# Mutating a nanobody against serine 3-dehydrogenase

Target, serine 3-dehydrogenase: MSTVISSTPLTGRIAVVTGASSGIGEATAFRLATLGATVVAAARRADKLDALAARITAGGGTALALPLDVTDRLAVNAAAEHIAEQFGPVDLVFNNAGVQLVSPIEDVKFDDWQQQIDLNITGVMNVIGAFVPQLIDSAARGKPADLITTSSIAATRVLEKFSVYSGTKAYVSQLTRLLRVELGRKMVRVSTVEPGMVDTELPDHVTDPDASRLMADLINDIDVLTAADVAETVAYIAAVPRHVNLTEITILPTQQAI

Starting nanobody, numbered sequentially along the chain: QVQLQESGGGLVQAGGSLRLSCTTSGFTFKFSIDSWFRQAPGEEREFVGAITSSGRDTDYADSVKGRFTISRDNAKNTFYLQMNSLKTEDTAVYYCAKRAPFIRRPDGRPIYYWGQGTQVTVSS

The two are predicted to dock like this:
Amino acid sequence: MSTVISSTPLTGRIAVVTGASSGIGEATAFRLATLGATVVAAARRADKLDALAARITAGGGTALALPLDVTDRLAVNAAAEHIAEQFGPVDLVFNNAGVQLVSPIEDVKFDDWQQQIDLNITGVMNVIGAFVPQLIDSAARGKPADLITTSSIAATRVLEKFSVYSGTKAYVSQLTRLLRVELGRKMVRVSTVEPGMVDTELPDHVTDPDASRLMADLINDIDVLTAADVAETVAYIAAVPRHVNLTEITILPTQQAI
Amino acid sequence: QVQLQESGGGLVQAGGSLRLSCTTSGFTFKFSIDSWFRQAPGEEREFVGAITSSGRDTDYADSVKGRFTISRDNAKNTFYLQMNSLKTEDTAVYYCAKRAPFIRRPDGRPIYYWGQGTQVTVSS
């Protein structure tokens, strides 16, 4: 028997990617599918998901575009049932949906604060609640099983005007550490990916003009990460041997000191 | 064409009970979230509760938890709102709604299908 290092090491994996319509989520959904996974690409914007699914299918991959608001708990639970019926138990969750809306605290942008809490905390919890039982089931069947969550260097670094965003990412990072204790005993791998500066659409949603200008200037001054760079790391976490858990992975541009 | 029709509204004394029904036709998606909303005069339409088409998951507004129960009968294409321990503040027009959780408008907003409403009046 020849030993073939497959160009598709994720064949047989059933992956859900949230926040899949742009940025890190889009790149990761595409990359996981290229490596052989069946990918359910979930996000609110149906048109962007359809385009992504078409790209994956054109390349010979398998994708389901699933318009979904992760803050809608009943819809997320229904999605988990739908996916399990169509493909079997999910074994890879990339819990990536999030939003970054930075401003000085004295601007009192309650709607921005609430949106970050709703998406970066509540949405993350809804996805966990809906899919963890399937991850446990997949692990019990002897498959690799992964819960991979996008955090940020903002979870541990002090960034002026990033207060609410940083708090939501600190929530995710600490939660993930504790879930690893519970789920690791059941052979479910639990990981965070903690990117530095990534050239994505997140800065485009920043409403504070000074913060927006600073971020644009930094992007122009150094070789920032691409969404594809982060996607490669996520793929690697999923592809390592089942007993290996890459638990917390910080990814920075080489030029980014802090 | 998706059509929803409420029935079972009426006048009831405080502390009493009513059961509303919503019969649907023309809905072709396998999965739905079946909901009740209500609107008092001069108020915004407010969420009352919802159930998934499988029946496995429900959600309720805090103001009605423990008093109202949503259920469904898939054979009759009907879902229900059982309202117990009614209060005068429950007086409203009640609307049933159905949405496909995985289909969205081009602008990303969910697609709702609405009934015409039925009046519930709770007298003291």

All structures and binding changes described here were predicted computationally, and none was measured.

## Round 1: Ser54Thr/Phe102Leu

The predicted grip of the Ser54Thr/Phe102Leu variant loosened relative to the starting design, which remained the parent sequence. In CDR2, Thr54 kept serine's hydrogen bond to target Glu81 and also packed against it. In CDR3, Leu102 still touched target Leu66, Ala79 and His82 but lost Ala78, which binder Pro101 picked up. Leucine may have filled this patch less well, although the mutations were not separated.

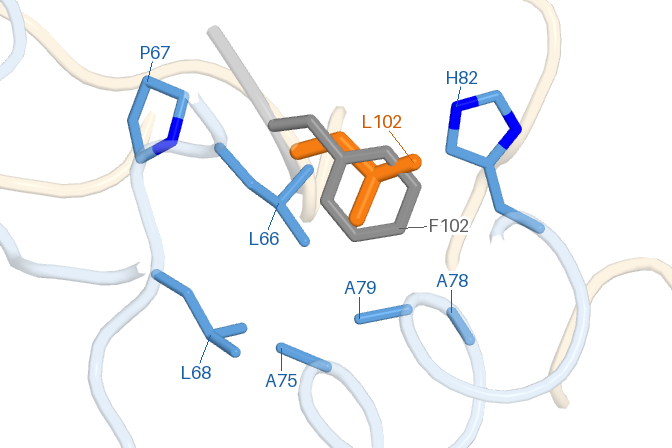
Phe102Leu, with the old side chain in gray, the new one in orange, and target residues including Leu66, Ala78, Ala79 and His82 in blue. Only one of the repeated predictions is pictured each time, with dashes for its possible hydrogen bonds; only those that persist from model to model count as bonds in the text.

## Round 2: Ala50Tyr

The Ala50Tyr variant, set against the parent sequence, was predicted to be a far weaker binder and was dropped. Ala50 in CDR2 had only grazed target Leu74, and the tyrosine variant could not be positioned reliably. A rigid ring may have been hard to accommodate there, but no contacts were available to confirm this.

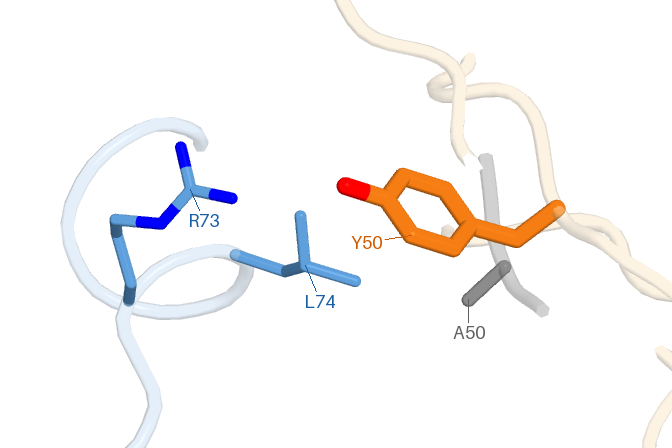
Ala50Tyr beside target Arg73 and Leu74.

## Round 3: Pro106Ala

Pro106Ala left the nanobody about equally potent in predicted binding and was not kept. This CDR3 proline had brushed target Asp47, while alanine made no lasting contact, suggesting that the position contributed little.

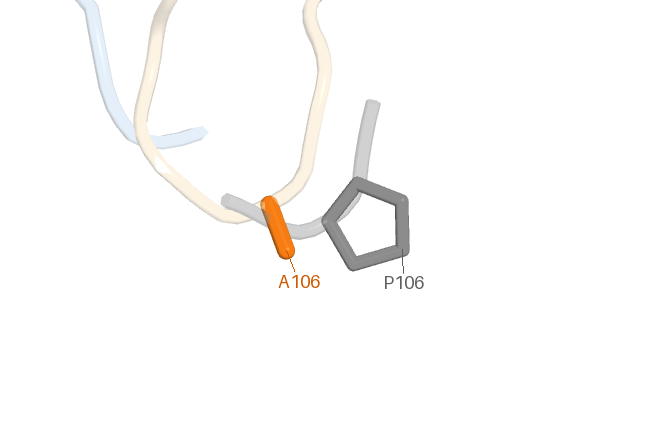
Pro106Ala, with no target residue close enough to draw.

## Round 4: Arg99Tyr

The modelled grip of the Arg99Tyr variant tightened, and it became the parent sequence. This CDR3 position exchanged a salt bridge with Asp72, in a target loop, for a hydrogen bond to the same residue. Binder Phe102 gained packing against target Leu68, while binder Asp57 lost its contacts with target Arg73 and Leu74 and came near the like-charged Glu81. The added packing may have outweighed those losses, since exposed salt bridges compete with water and often contribute little.

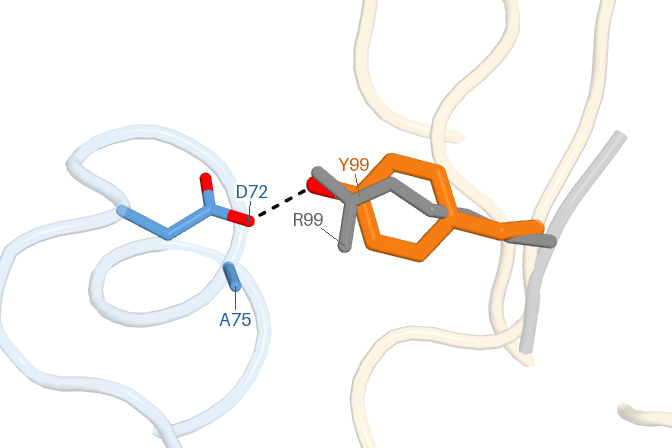
Arg99Tyr with target Asp72 and Ala75.

## Round 5: Ala50Leu

Compared with the parent sequence, the Ala50Leu variant was a much weaker predicted binder and was discarded. Alanine's light touch on target Leu74 gave way to an uncertain binding arrangement. Leucine beside leucine is chemically reasonable, so the difficulty may have been its branched shape.

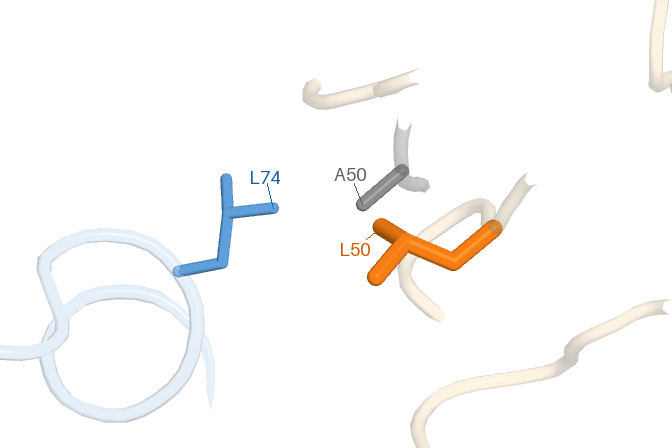
Ala50Leu next to target Leu74.

## Round 6: Phe31Tyr/Pro101Ala

Phe31Tyr/Pro101Ala rendered the nanobody more potent in predicted binding, and both mutations were carried forward. In CDR1, Tyr31 preserved the ring's packing against His82 on the target helix and added a hydrogen bond to target Glu85. In CDR3, Pro101 had rested against target Ala75, whereas alanine only skimmed Pro67, Ala75 and Ala78. The new bond or a less constrained loop could have helped, and neither mutation could be credited alone.

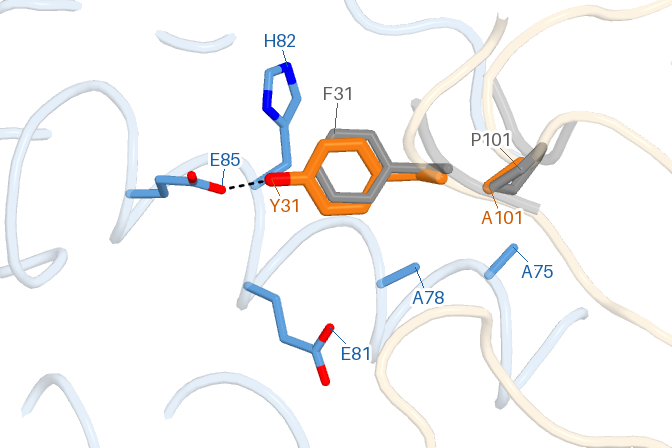
Phe31Tyr/Pro101Ala with target Ala75, Ala78, His82 and Glu85.

## Round 7: Arg104Leu

With Arg104Leu the computed grip tightened, and the mutation joined the parent sequence. By this stage Arg104 in CDR3 had been touching target Pro67 and forming a salt bridge with Asp72. Leucine gave up the bridge and nestled against target loop residues Arg44, Pro67 and Leu68. A nonpolar side chain probably suited this surface and avoided placing a positive charge near the target's arginine.

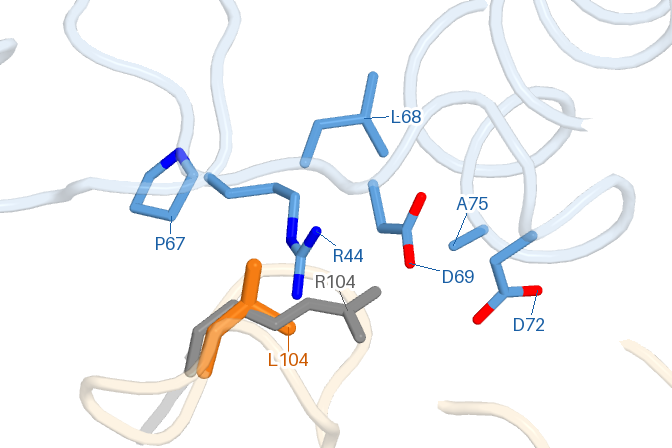
Arg104Leu among target Arg44, Pro67, Leu68 and Asp72.

## Round 8: Leu104Asn

The Leu104Asn variant was predicted to bind more weakly than the parent sequence, so leucine stayed. Asparagine lost the packing against target Arg44, Pro67 and Leu68 and found no stable replacement. Because the two side chains are similar in size, this pointed to nonpolar character as the useful property.

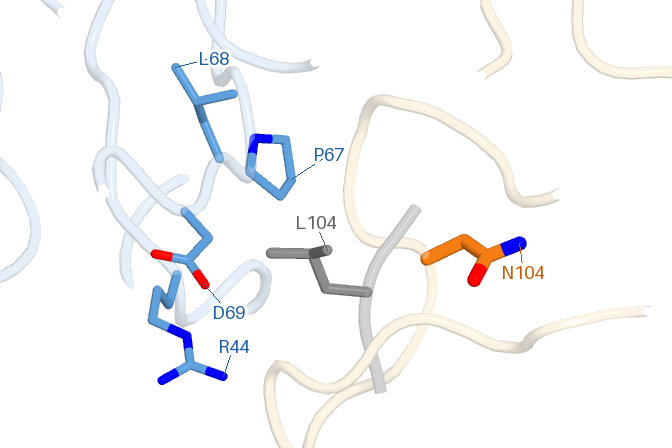
Leu104Asn with target Arg44, Pro67, Leu68 and Asp69.

## Round 9: Ser32Thr

Ser32Thr left the expected binding potency about the same and was not adopted. Neither side chain at this CDR1 position engaged the target consistently. Binder Ala101 settled against target Ala75, with no evident benefit.

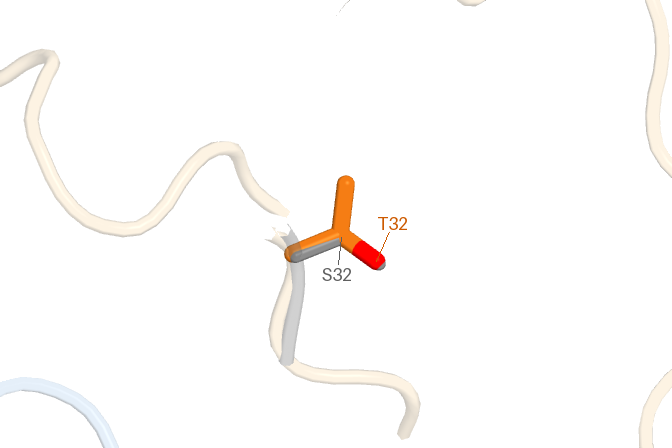
Ser32Thr, with no target residue near enough to show.

## Round 10: Tyr31Ser/Tyr99His

The predicted grip of the Tyr31Ser/Tyr99His variant loosened sharply, and both tyrosines were retained. Ser31 lost the packing against target His82 and the hydrogen bond to Glu85. His99 scarcely reached target Asp72, where tyrosine had made a hydrogen bond, and binder Phe102 lost target Leu68. With both loops altered, the cost could not be assigned to either mutation.

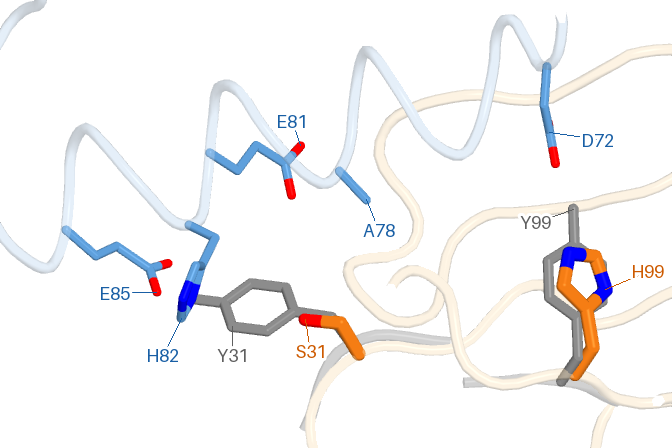
Tyr31Ser/Tyr99His with target Asp72, His82 and Glu85.

## Round 11: Phe102Arg

Phe102Arg made the nanobody far less potent in modelled binding and was rejected. Phenylalanine had spanned target Leu66 on a strand, Leu68 in a loop, and Ala78, Ala79 and His82 on the helix. Arginine kept only His82, and new packing of binder Ala101 against target Ala75 did not compensate. This largely nonpolar patch was probably a poor setting for a charge.

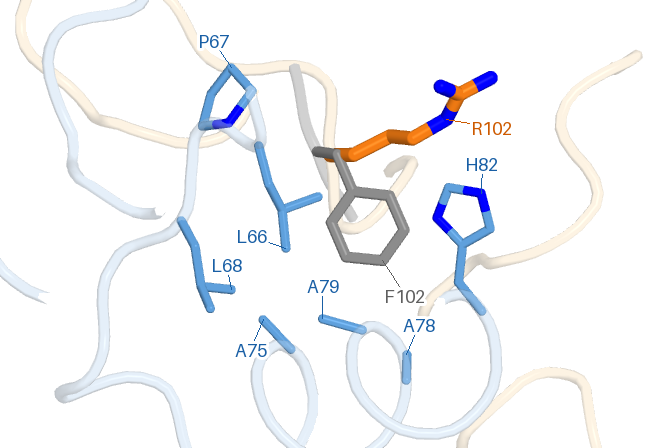
Phe102Arg facing target Leu66, Leu68, Ala78, Ala79 and His82.

## Round 12: Tyr31Asn

The computed grip of the Tyr31Asn variant neither tightened nor loosened appreciably, and Tyr31 stayed. Asparagine replaced the packing against target His82 and the bond to Glu85 with a hydrogen bond to His82. A ring therefore seemed dispensable here when another interaction took its place.

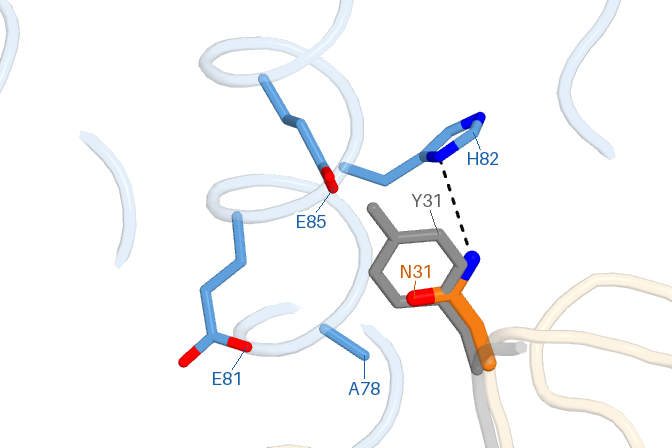
Tyr31Asn near target Ala78, Glu81, His82 and Glu85.

## Round 13: Asp57Ser

Set against the parent sequence, the Asp57Ser variant was a roughly equivalent predicted binder and was not kept. Serine at this CDR2 position preserved both the hydrogen bond and the packing with target Asn77. It also removed a negative charge near target Glu81, so that repulsion had apparently cost little.

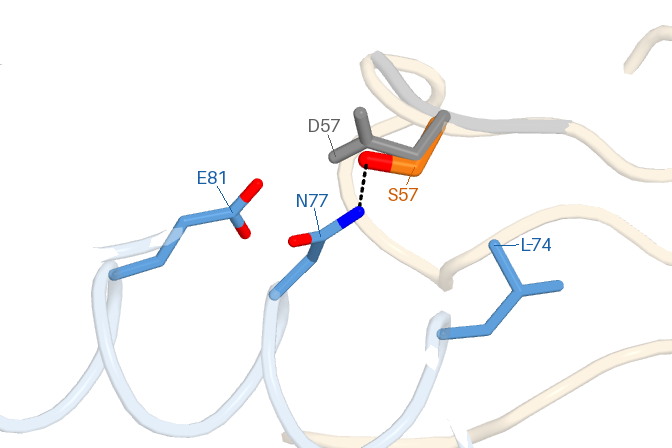
Asp57Ser with target Leu74, Asn77 and Glu81.

## Round 14: Phe102Ser

Phe102Ser rendered the nanobody less potent in predicted binding and was dropped. Serine touched target Leu66 but lost Leu68, Ala78, Ala79 and His82, while binder Ala101 gained target Ala75. The penalty was smaller than with arginine, perhaps because leaving the patch uncovered cost less than putting a bulky charged group there.

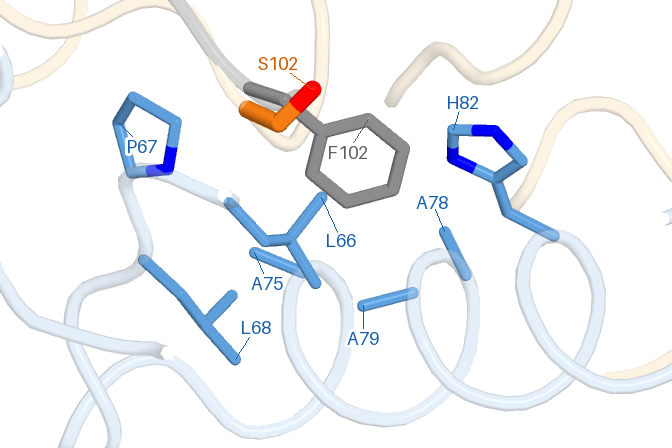
Phe102Ser beside target Leu66, Leu68, Ala78, Ala79 and His82.

## Round 15: Ala50Lys

The modelled grip of the Ala50Lys variant was essentially unchanged, and alanine remained. Lys50 packed against target Leu74, as did binder Asp57, while binder Asp59 lost that contact. Size alone thus could not explain the tyrosine and leucine results. Lysine's flexible, unbranched chain may have fitted where theirs did not.

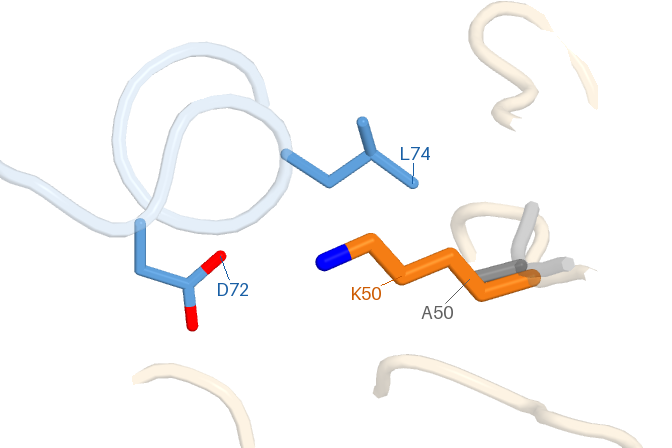
Ala50Lys with target Asp72 and Leu74.

## Round 16: Phe102His/Leu104Met

The Phe102His/Leu104Met variant was predicted to be a far weaker binder than the parent sequence and was discarded. Of phenylalanine's partners, His102 retained only target Leu66. Met104 kept target Pro67 and Leu68 but traded Arg44 for Asp69, and binder Ala101 gained target Ala75. The lost packing suggested that the smaller, more polar ring was costly, although methionine's share was not isolated.

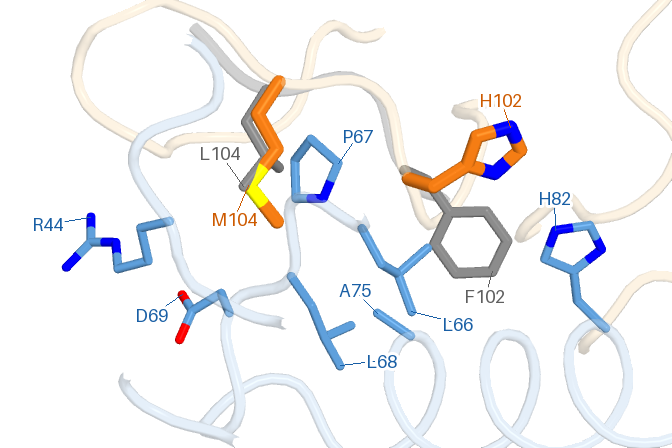
Phe102His/Leu104Met with target Arg44, Leu66, Pro67, Leu68, Asp69 and His82.

## What the predictions favored

The best design came from round 7. It carried Phe31Tyr/Arg99Tyr/Pro101Ala/Arg104Leu and was predicted to bind far more strongly than the starting nanobody, with a confidently modelled interface.

Final sequence: QVQLQESGGGLVQAGGSLRLSCTTSGFTFKYSIDSWFRQAPGEEREFVGAITSSGRDTDYADSVKGRFTISRDNAKNTFYLQMNSLKTEDTAVYYCAKYAAFILRPDGRPIYYWGQGTQVTVSS

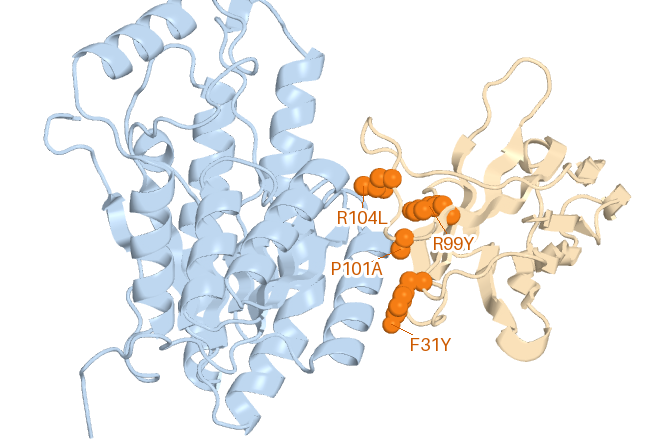
The final complex, with the target in pale blue, the binder in pale orange, and side chains that differ from the start as orange spheres.

The predictions favored nonpolar packing from CDR3: phenylalanine at binder position 102 across target Leu66, Leu68, Ala78, Ala79 and His82, and leucine at 104 against target Arg44, Pro67 and Leu68. At binder position 99 they preferred tyrosine to arginine as the partner for target Asp72. At 31 they accepted either tyrosine or asparagine, both of which engaged target His82.

Around these positions, binder Lys30 paired with target Glu85, and binder Ser54 and Arg56 with target Glu81. Binder Thr58 and Asp59 held target Arg73, while binder Ile33, Thr52 and Asp59 covered target Leu74. Aspartate or serine at binder position 57 bonded to target Asn77, and binder Asp107 made a backbone hydrogen bond with target Arg44. Most of these supporting positions were never varied, so their preferences remained untested.

The predictions argued against charged or small polar residues at binder position 102, asparagine at 104, tyrosine or leucine at 50, and replacing the tyrosines at 31 and 99 together with serine and histidine.